The target is a Knr4/Smi1-like domain-containing protein from Pseudomonas, with this sequence: MDIKTFLKSKKEEHLLDGLAAVDDVSINAIRLGQKNAPDDYLEFLQEFGGGEIETTGFMLYNGFLEASDIFDDEAAVQFEGVMFFGDDMQGRCVGFDKNDEWAVVEIDAADMSVKKLCETFSLFVYSLLG

The starting design is a minibinder of 68 residues: RTNRDIIREILKEYRARVFENPDNIDGIMEELLEELKEAFGGGSYEKRLEMYVEVYKANLERELAEAQ

A model of the two together, with the target as the first chain:
Amino acid sequence: MDIKTFLKSKKEEHLLDGLAAVDDVSINAIRLGQKNAPDDYLEFLQEFGGGEIETTGFMLYNGFLEASDIFDDEAAVQFEGVMFFGDDMQGRCVGFDKNDEWAVVEIDAADMSVKKLCETFSLFVYSLLG
Amino acid sequence: RTNRDIIREILKEYRARVFENPDNIDGIMEELLEELKEAFGGGSYEKRLEMYVEVYKANLERELAEAQ
């Protein structure tokens, strides 16, 4: 099943009701600031947006946060190449690793461990909502 | 007690306050953000709480528009 059909189905199930679409001006600003930002992520923000997925408790940001927005100065240096797009509000932060072709990684703030989750935002969404 | 439980407890009355006084939504959302910042006790969540309130406000504005 392609991602668009999958997301349409999840919207019909009311799994996306906590999200608010990001306006075109904000999407363009993200694209200008991060020219290689994944198109599937930006399309998702534009159509569905950021907010809370109630079934999982995962919070999708309405754009990127950097490590300095989330962690102290020492940890922020460690993850400076990660563009964060969401977290579970319990210390598991998820972002794109620019040094690994924007693959999706998870940082556990409890021990600062890193785990590669998958290659693309769409794969992450299949896992989050599947 | 999760951070989500803390947020939900704080949110209990804010939707009703907005619907009772929609012209003051900006002021009510500022109160919500300040209450959330106090509950989380520091700067590490500040940006995420700002984003959370921004989305919450956008959804309330949509609901208000649909109620007309």

The site combines target strands, which carry G51, E52, G57, M59 and D87, with loops that include D17 to A20, Y61, N62, L65 and M89, and a helical stretch holding D69 and I70. It thus mixes acidic and hydrophobic side chains. The binder meets it mainly through helix 3, assisted by helix 1. All structures and binding outcomes here are computed, and none has been measured.

What happens if R48E reverses a charge on the binder's helix 3? Predicted affinity falls sharply. In the start, R48 lies against target Y61 and forms a salt bridge with target D87, whereas the variant cannot be placed reliably on the target. A glutamate probably both forfeits that pairing and repels the aspartate. The start remains the working design, the one on which the next variant is built.

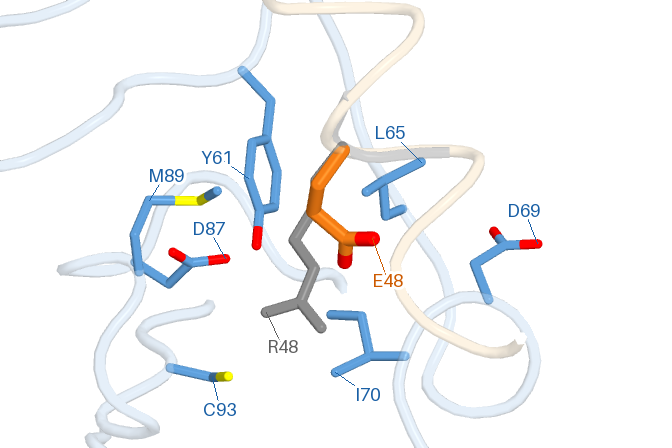
R48E is shown near target Y61, I70 and D87, with the variant laid onto the earlier pose, the old side chain gray, the new one orange and target residues blue. Dashes in these pictures mark polar contacts in a single prediction; the description keeps to bonds found in a majority of the models.

Does R62K, further along the same helix, make a difference? It is predicted to strengthen binding and joins the working design. The arginine only grazes target D17, while the lysine hydrogen-bonds to the backbone of target D17 and L19 and rests against A20. Its compact amino group may fit this loop's carbonyls better. Elsewhere, binder R4 and I7 settle against target M89, while N3 and R4 give up polar contacts.

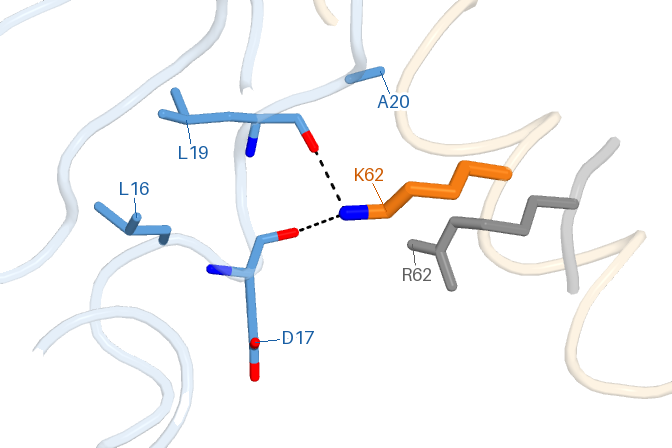
R62K is shown beside target L16, D17, L19 and A20.

How do R48K/V55W fare together on helix 3? The pair brings a large predicted loss. In the working design, R48 now touches target I70, and V55 nestles among target G50, G51, M59, Y61 and N62. The variant has no dependable modelled position. Tryptophan may be too bulky for the valine's place, though this variant cannot separate the two substitutions.

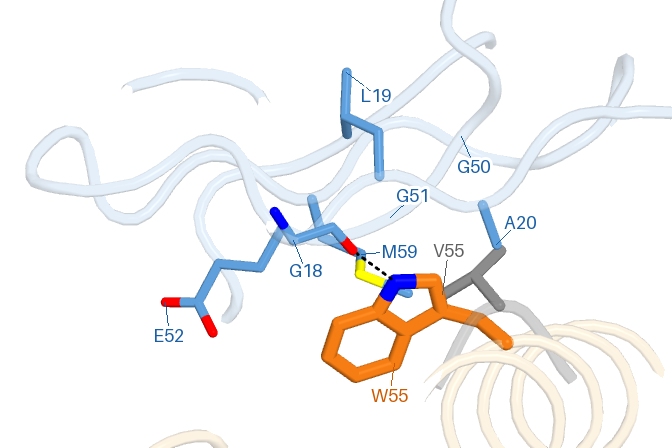
V55W is shown with target A20, G50, G51 and M59.

What about V55N, which puts a polar residue of similar size there? This variant is predicted to bind far more weakly. The asparagine hydrogen-bonds to the backbone of target G50 and still touches G51, but loses the valine's contacts with target M59, Y61 and N62. A new hydrogen bond apparently does not repay the loss of a snug nonpolar fit.

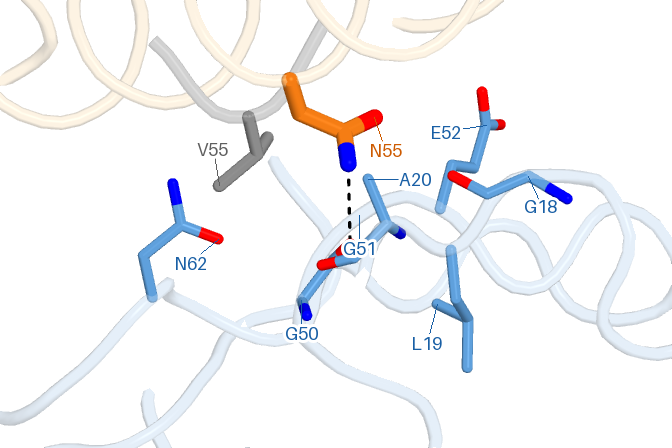
V55N is shown near target G50, G51 and N62.

What does a branched hydrocarbon do at position 48, as in R48I? Predicted affinity rises, and the substitution is carried forward. Isoleucine keeps the contact with target I70, and binder E54 gains a hydrogen bond to target N62. The arginine's original salt bridge is already absent from the working design, so a nonpolar side chain plausibly suits what has become a hydrophobic contact.

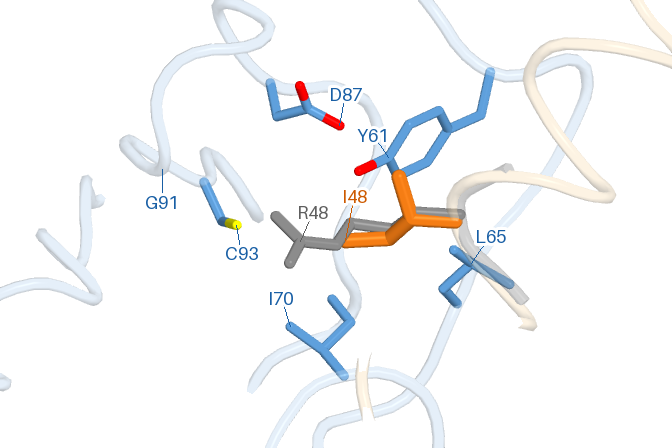
R48I is shown among target Y61, L65, I70 and D87.

How does Y52K, in the middle of helix 3, affect the design? It is predicted to weaken binding greatly. The tyrosine lies against target M59, D87 and M89 and hydrogen-bonds to D87. Lysine forms a salt bridge with that aspartate but leaves both methionines. Aromatic rings pair well with methionine, and charge alone seems a poor replacement.

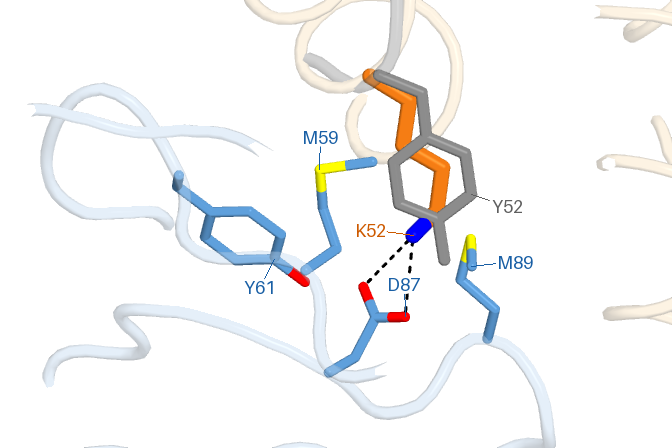
Y52K is shown with target M59, Y61, D87 and M89.

And if the same position takes a neutral amide, in Y52N? The predicted loss is again large, and no trustworthy arrangement of the complex emerges. Asparagine can form hydrogen bonds, but is probably too short to reach target D87 or cover the methionines as the tyrosine does. The working design keeps Y52.

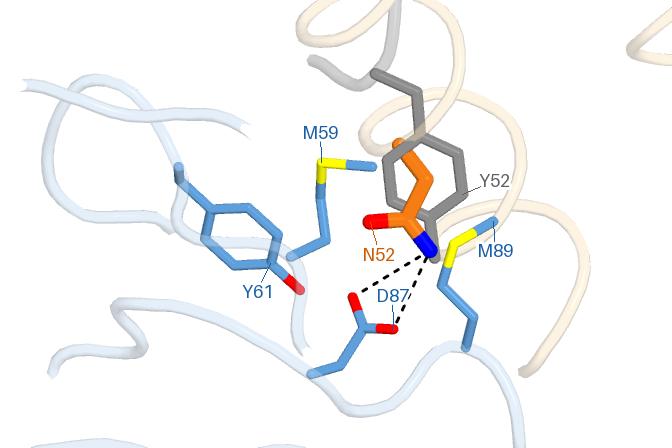
Y52N is shown facing target M59, Y61, D87 and M89.

What comes of S44V/I48Y, near the beginning of helix 3? Predicted affinity drops steeply. Position 44 only skims the target with either residue. Y48 trades the isoleucine's contact with target I70 for Y61, L65 and a hydrogen bond to D87, while binder T2 and R4 lose hydrogen bonds to target Q90 and D88. The larger ring may unsettle the neighboring interface, but neither substitution is tested alone.

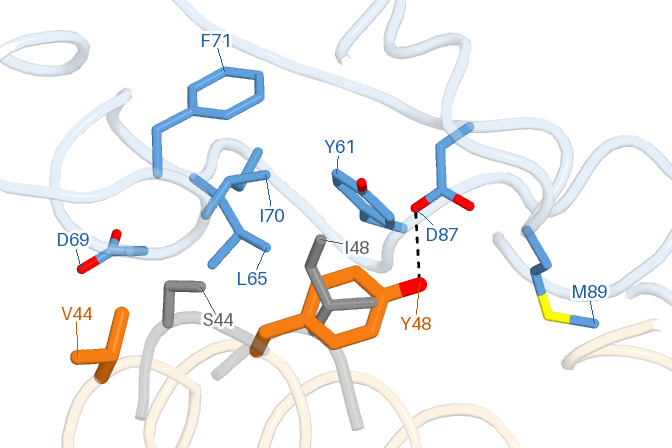
S44V/I48Y is shown near target Y61, L65, D69, I70 and D87.

Does shortening a helix 3 side chain with M51T matter? Predicted binding is essentially unchanged, and the working design retains methionine. M51 reaches target Y61 and L65, while threonine reaches only Y61. This suggests that the contact with L65 contributes little.

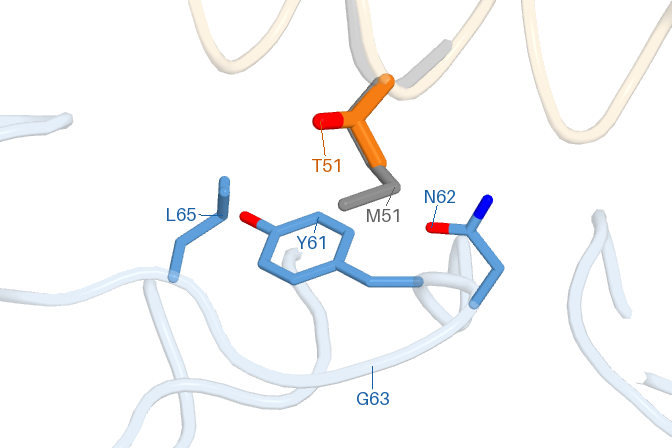
M51T is shown beside target Y61, N62, G63 and L65.

Over on helix 1, what is the effect of R4W? It is predicted to diminish binding severely. R4 runs along target G57, M89 and Q90 and hydrogen-bonds to the backbone of D88. Tryptophan touches target M89, Q90 and G91 without that bond, and binder T2 and R8 lose their hydrogen bonds to the target too. A rigid ring seems unable to reproduce the reach of a flexible chain with a polar tip.

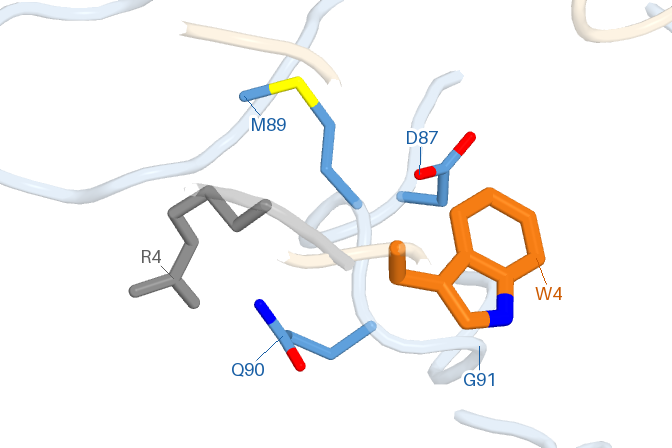
R4W is shown near target M89, Q90 and G91, with the old binder laid onto the new pose.

What if helix 3 carries K47E? The variant is predicted to bind much more weakly. K47 sits against target D69, and with glutamate there the binder's placement becomes uncertain. Repulsion is a likely reason, since the substitution would put one acidic side chain next to another.

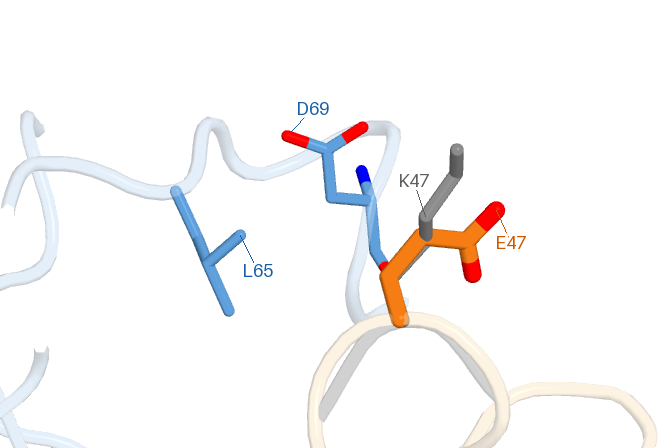
K47E is shown with target L65 and D69.

How does a flexible but uncharged residue serve on helix 1, in R4M? Predicted affinity falls. Methionine touches target E52 and M89, but lacks the arginine's contacts with G57 and Q90 and its hydrogen bond to the D88 backbone. Binder N3 and F40 pick up contacts with target M89, apparently too little to make up for the missing polar tip.

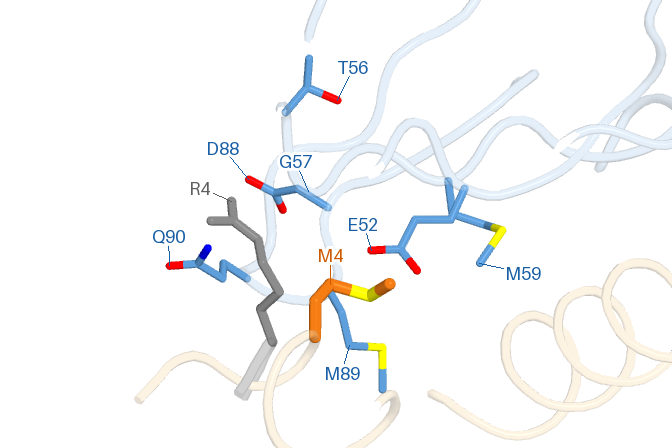
R4M is shown among target E52, G57, D88, M89 and Q90.

What follows from S44H/E54T on helix 3? Predicted affinity holds about level, so the pair is not adopted. Histidine reaches target I70, F71 and D72, where serine hardly meets the surface, while threonine gives up binder E54's hydrogen bond to target N62. The two effects may cancel, or both may be small.

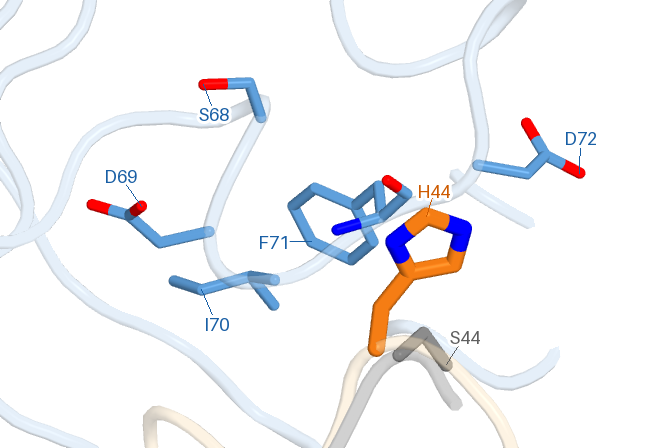
S44H is shown beside target I70, F71 and D72.

How does the same helix respond to I48S/E54L? A large predicted loss results. The substitutions remove the side chains that touch target I70 and hydrogen-bond to target N62, and the variant finds no convincing docking position. Serine's small polar group may leave I70 uncovered, although the leucine could share the responsibility.

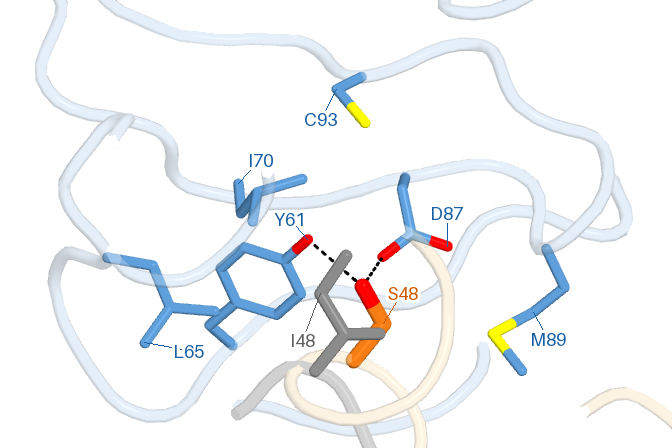
I48S is shown near target Y61, L65, I70 and D87.

What about R4T/A58N, with one substitution on helix 1 and one on helix 3? Together they are predicted to weaken binding. Threonine touches target M89 and hydrogen-bonds to Q90, but no longer reaches G57 or D88. N58 bonds to the backbone of target A20 and A21, where alanine makes little contact. Binder E54, V55 and N59 each lose a contact as well, so the new bonds seem insufficient to offset what is given up.

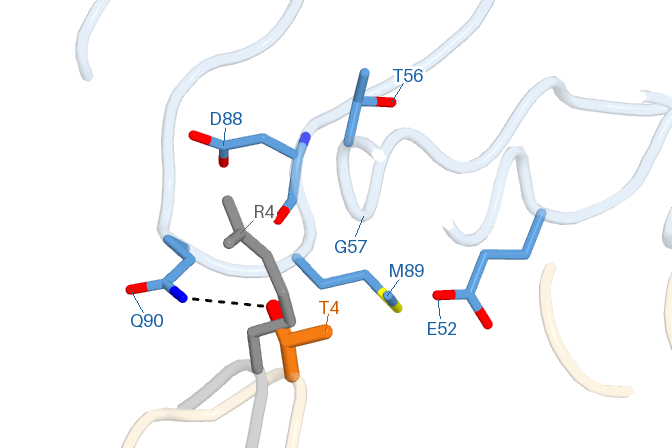
R4T is shown with target G57, D88, M89 and Q90.

What does T2L/L11Y do, in the opening loop and helix 1? It is predicted to boost binding, and both substitutions enter the working design. Their own contacts do not explain this: L2 loses the threonine's hydrogen bond to target Q90, and Y11 has no consistent contact where leucine brushed target M59. However, binder Y56 now hydrogen-bonds to target E52 and leans on M59, so the benefit may be indirect.

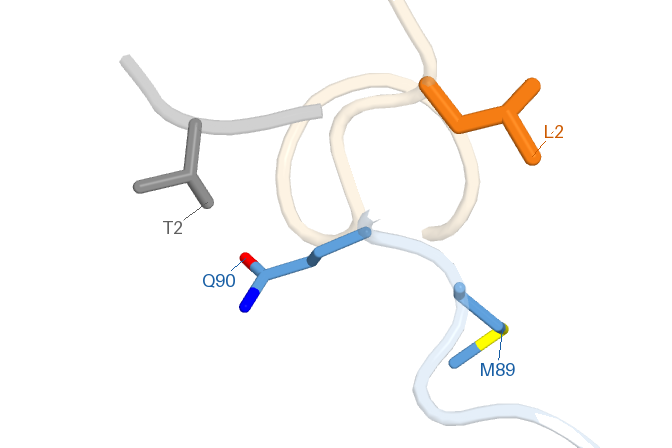
T2L is shown near target M89 and Q90, with the old binder laid onto the new pose.

Does the binder's E54T have an effect on its own? Predicted binding stays much the same, and glutamate remains. Either residue makes only glancing contact with target N62 in this background, which suggests that position 54 carries little of the interface.

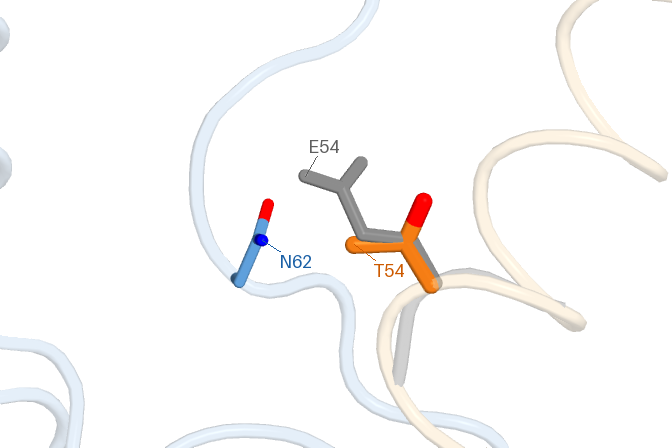
The binder's E54T is shown beside target N62.

And how does V55W behave without a partner substitution? Predicted affinity falls a long way. Tryptophan keeps the valine's contacts with target G50, G51 and N62 and adds A20 and M59, but leaves Y61. Meanwhile binder M51 loses target N62, and binder Y56 loses target M59. The target's glycines allow a close approach, and a bulky ring may prop the helix away from them.

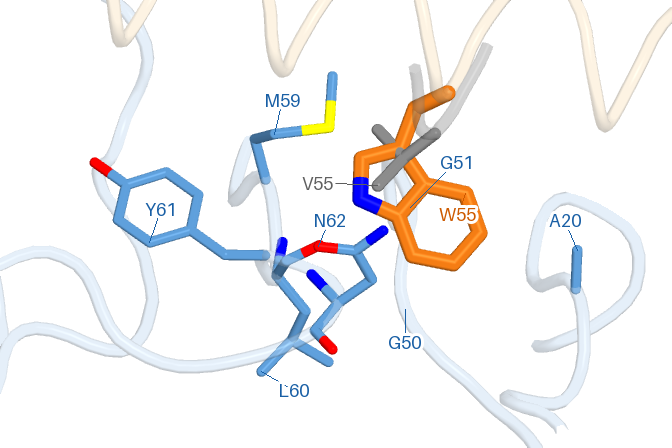
V55W is shown among target A20, G50, G51, M59, Y61 and N62.

What happens with R4K/E54D, which preserves the charge at both binder positions? There is no appreciable predicted change, and the working design stands. Like arginine, K4 lies along target G57, M89 and Q90 and keeps a hydrogen bond between its backbone and that of M89. It lacks the bond to target D88, so a long, positive side chain may matter more than that particular bond. D54 stays at the fringe of target N62.

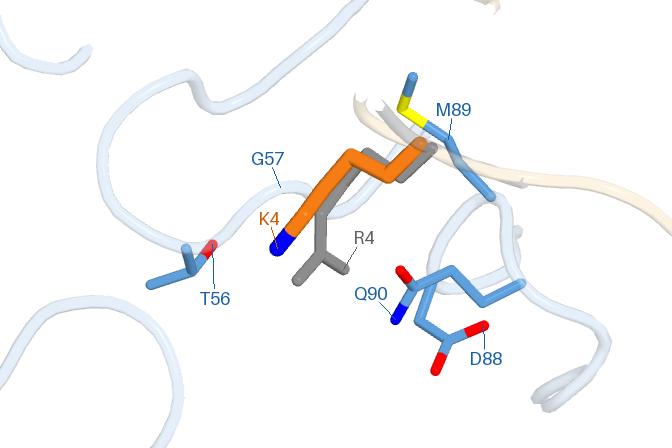
R4K is shown with target G57, D88, M89 and Q90.

The best design overall carries T2L/L11Y/R48I/R62K. It has a confidently modelled interface and is predicted to bind far more tightly than the start. Its sequence is: RLNRDIIREIYKEYRARVFENPDNIDGIMEELLEELKEAFGGGSYEKILEMYVEVYKANLEKELAEAQ

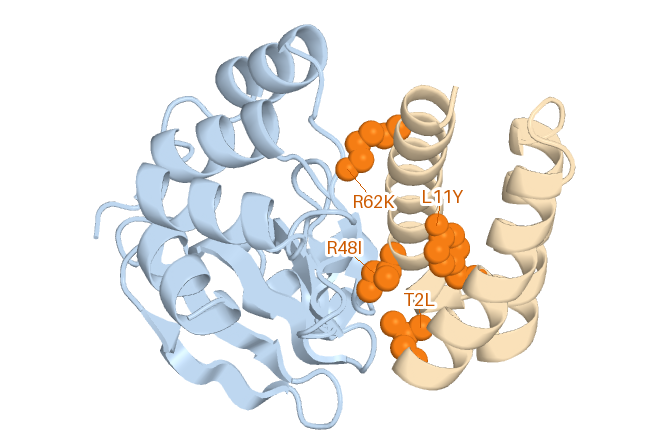
The whole final complex is shown with the target pale blue, the binder pale orange and the side chains that differ from the start as orange spheres.

For this target, the predictions favor a binder whose helix 3 presents a closely fitted, largely hydrophobic face. That means isoleucine at 48 against target I70, tyrosine at 52 spanning target M59 and M89 while bonding to D87, and a small nonpolar valine at 55 over target G50 and G51. Lysines flank this face, with K47 beside target D69 and K62 bonding to the backbone of target D17 and L19. On helix 1, position 4 does best with arginine or lysine along target M89 and Q90. The L2/Y11 pair is also favored, possibly because it helps binder Y56 reach target E52 and M59.

Binder positions 44, 51 and 54 appear more tolerant, at least of histidine at 44, threonine at 51, and threonine or aspartate at 54. The predictions argue against acidic residues at 47 or 48, replacing the ring at 52 with lysine or asparagine, a bulky or polar residue at 55, and an uncharged residue at 4. Tyrosine and serine at 48 also look unfavorable, though each appears only alongside another substitution. An added hydrogen bond or salt bridge is not expected to help when it costs the close fit at the center of the site.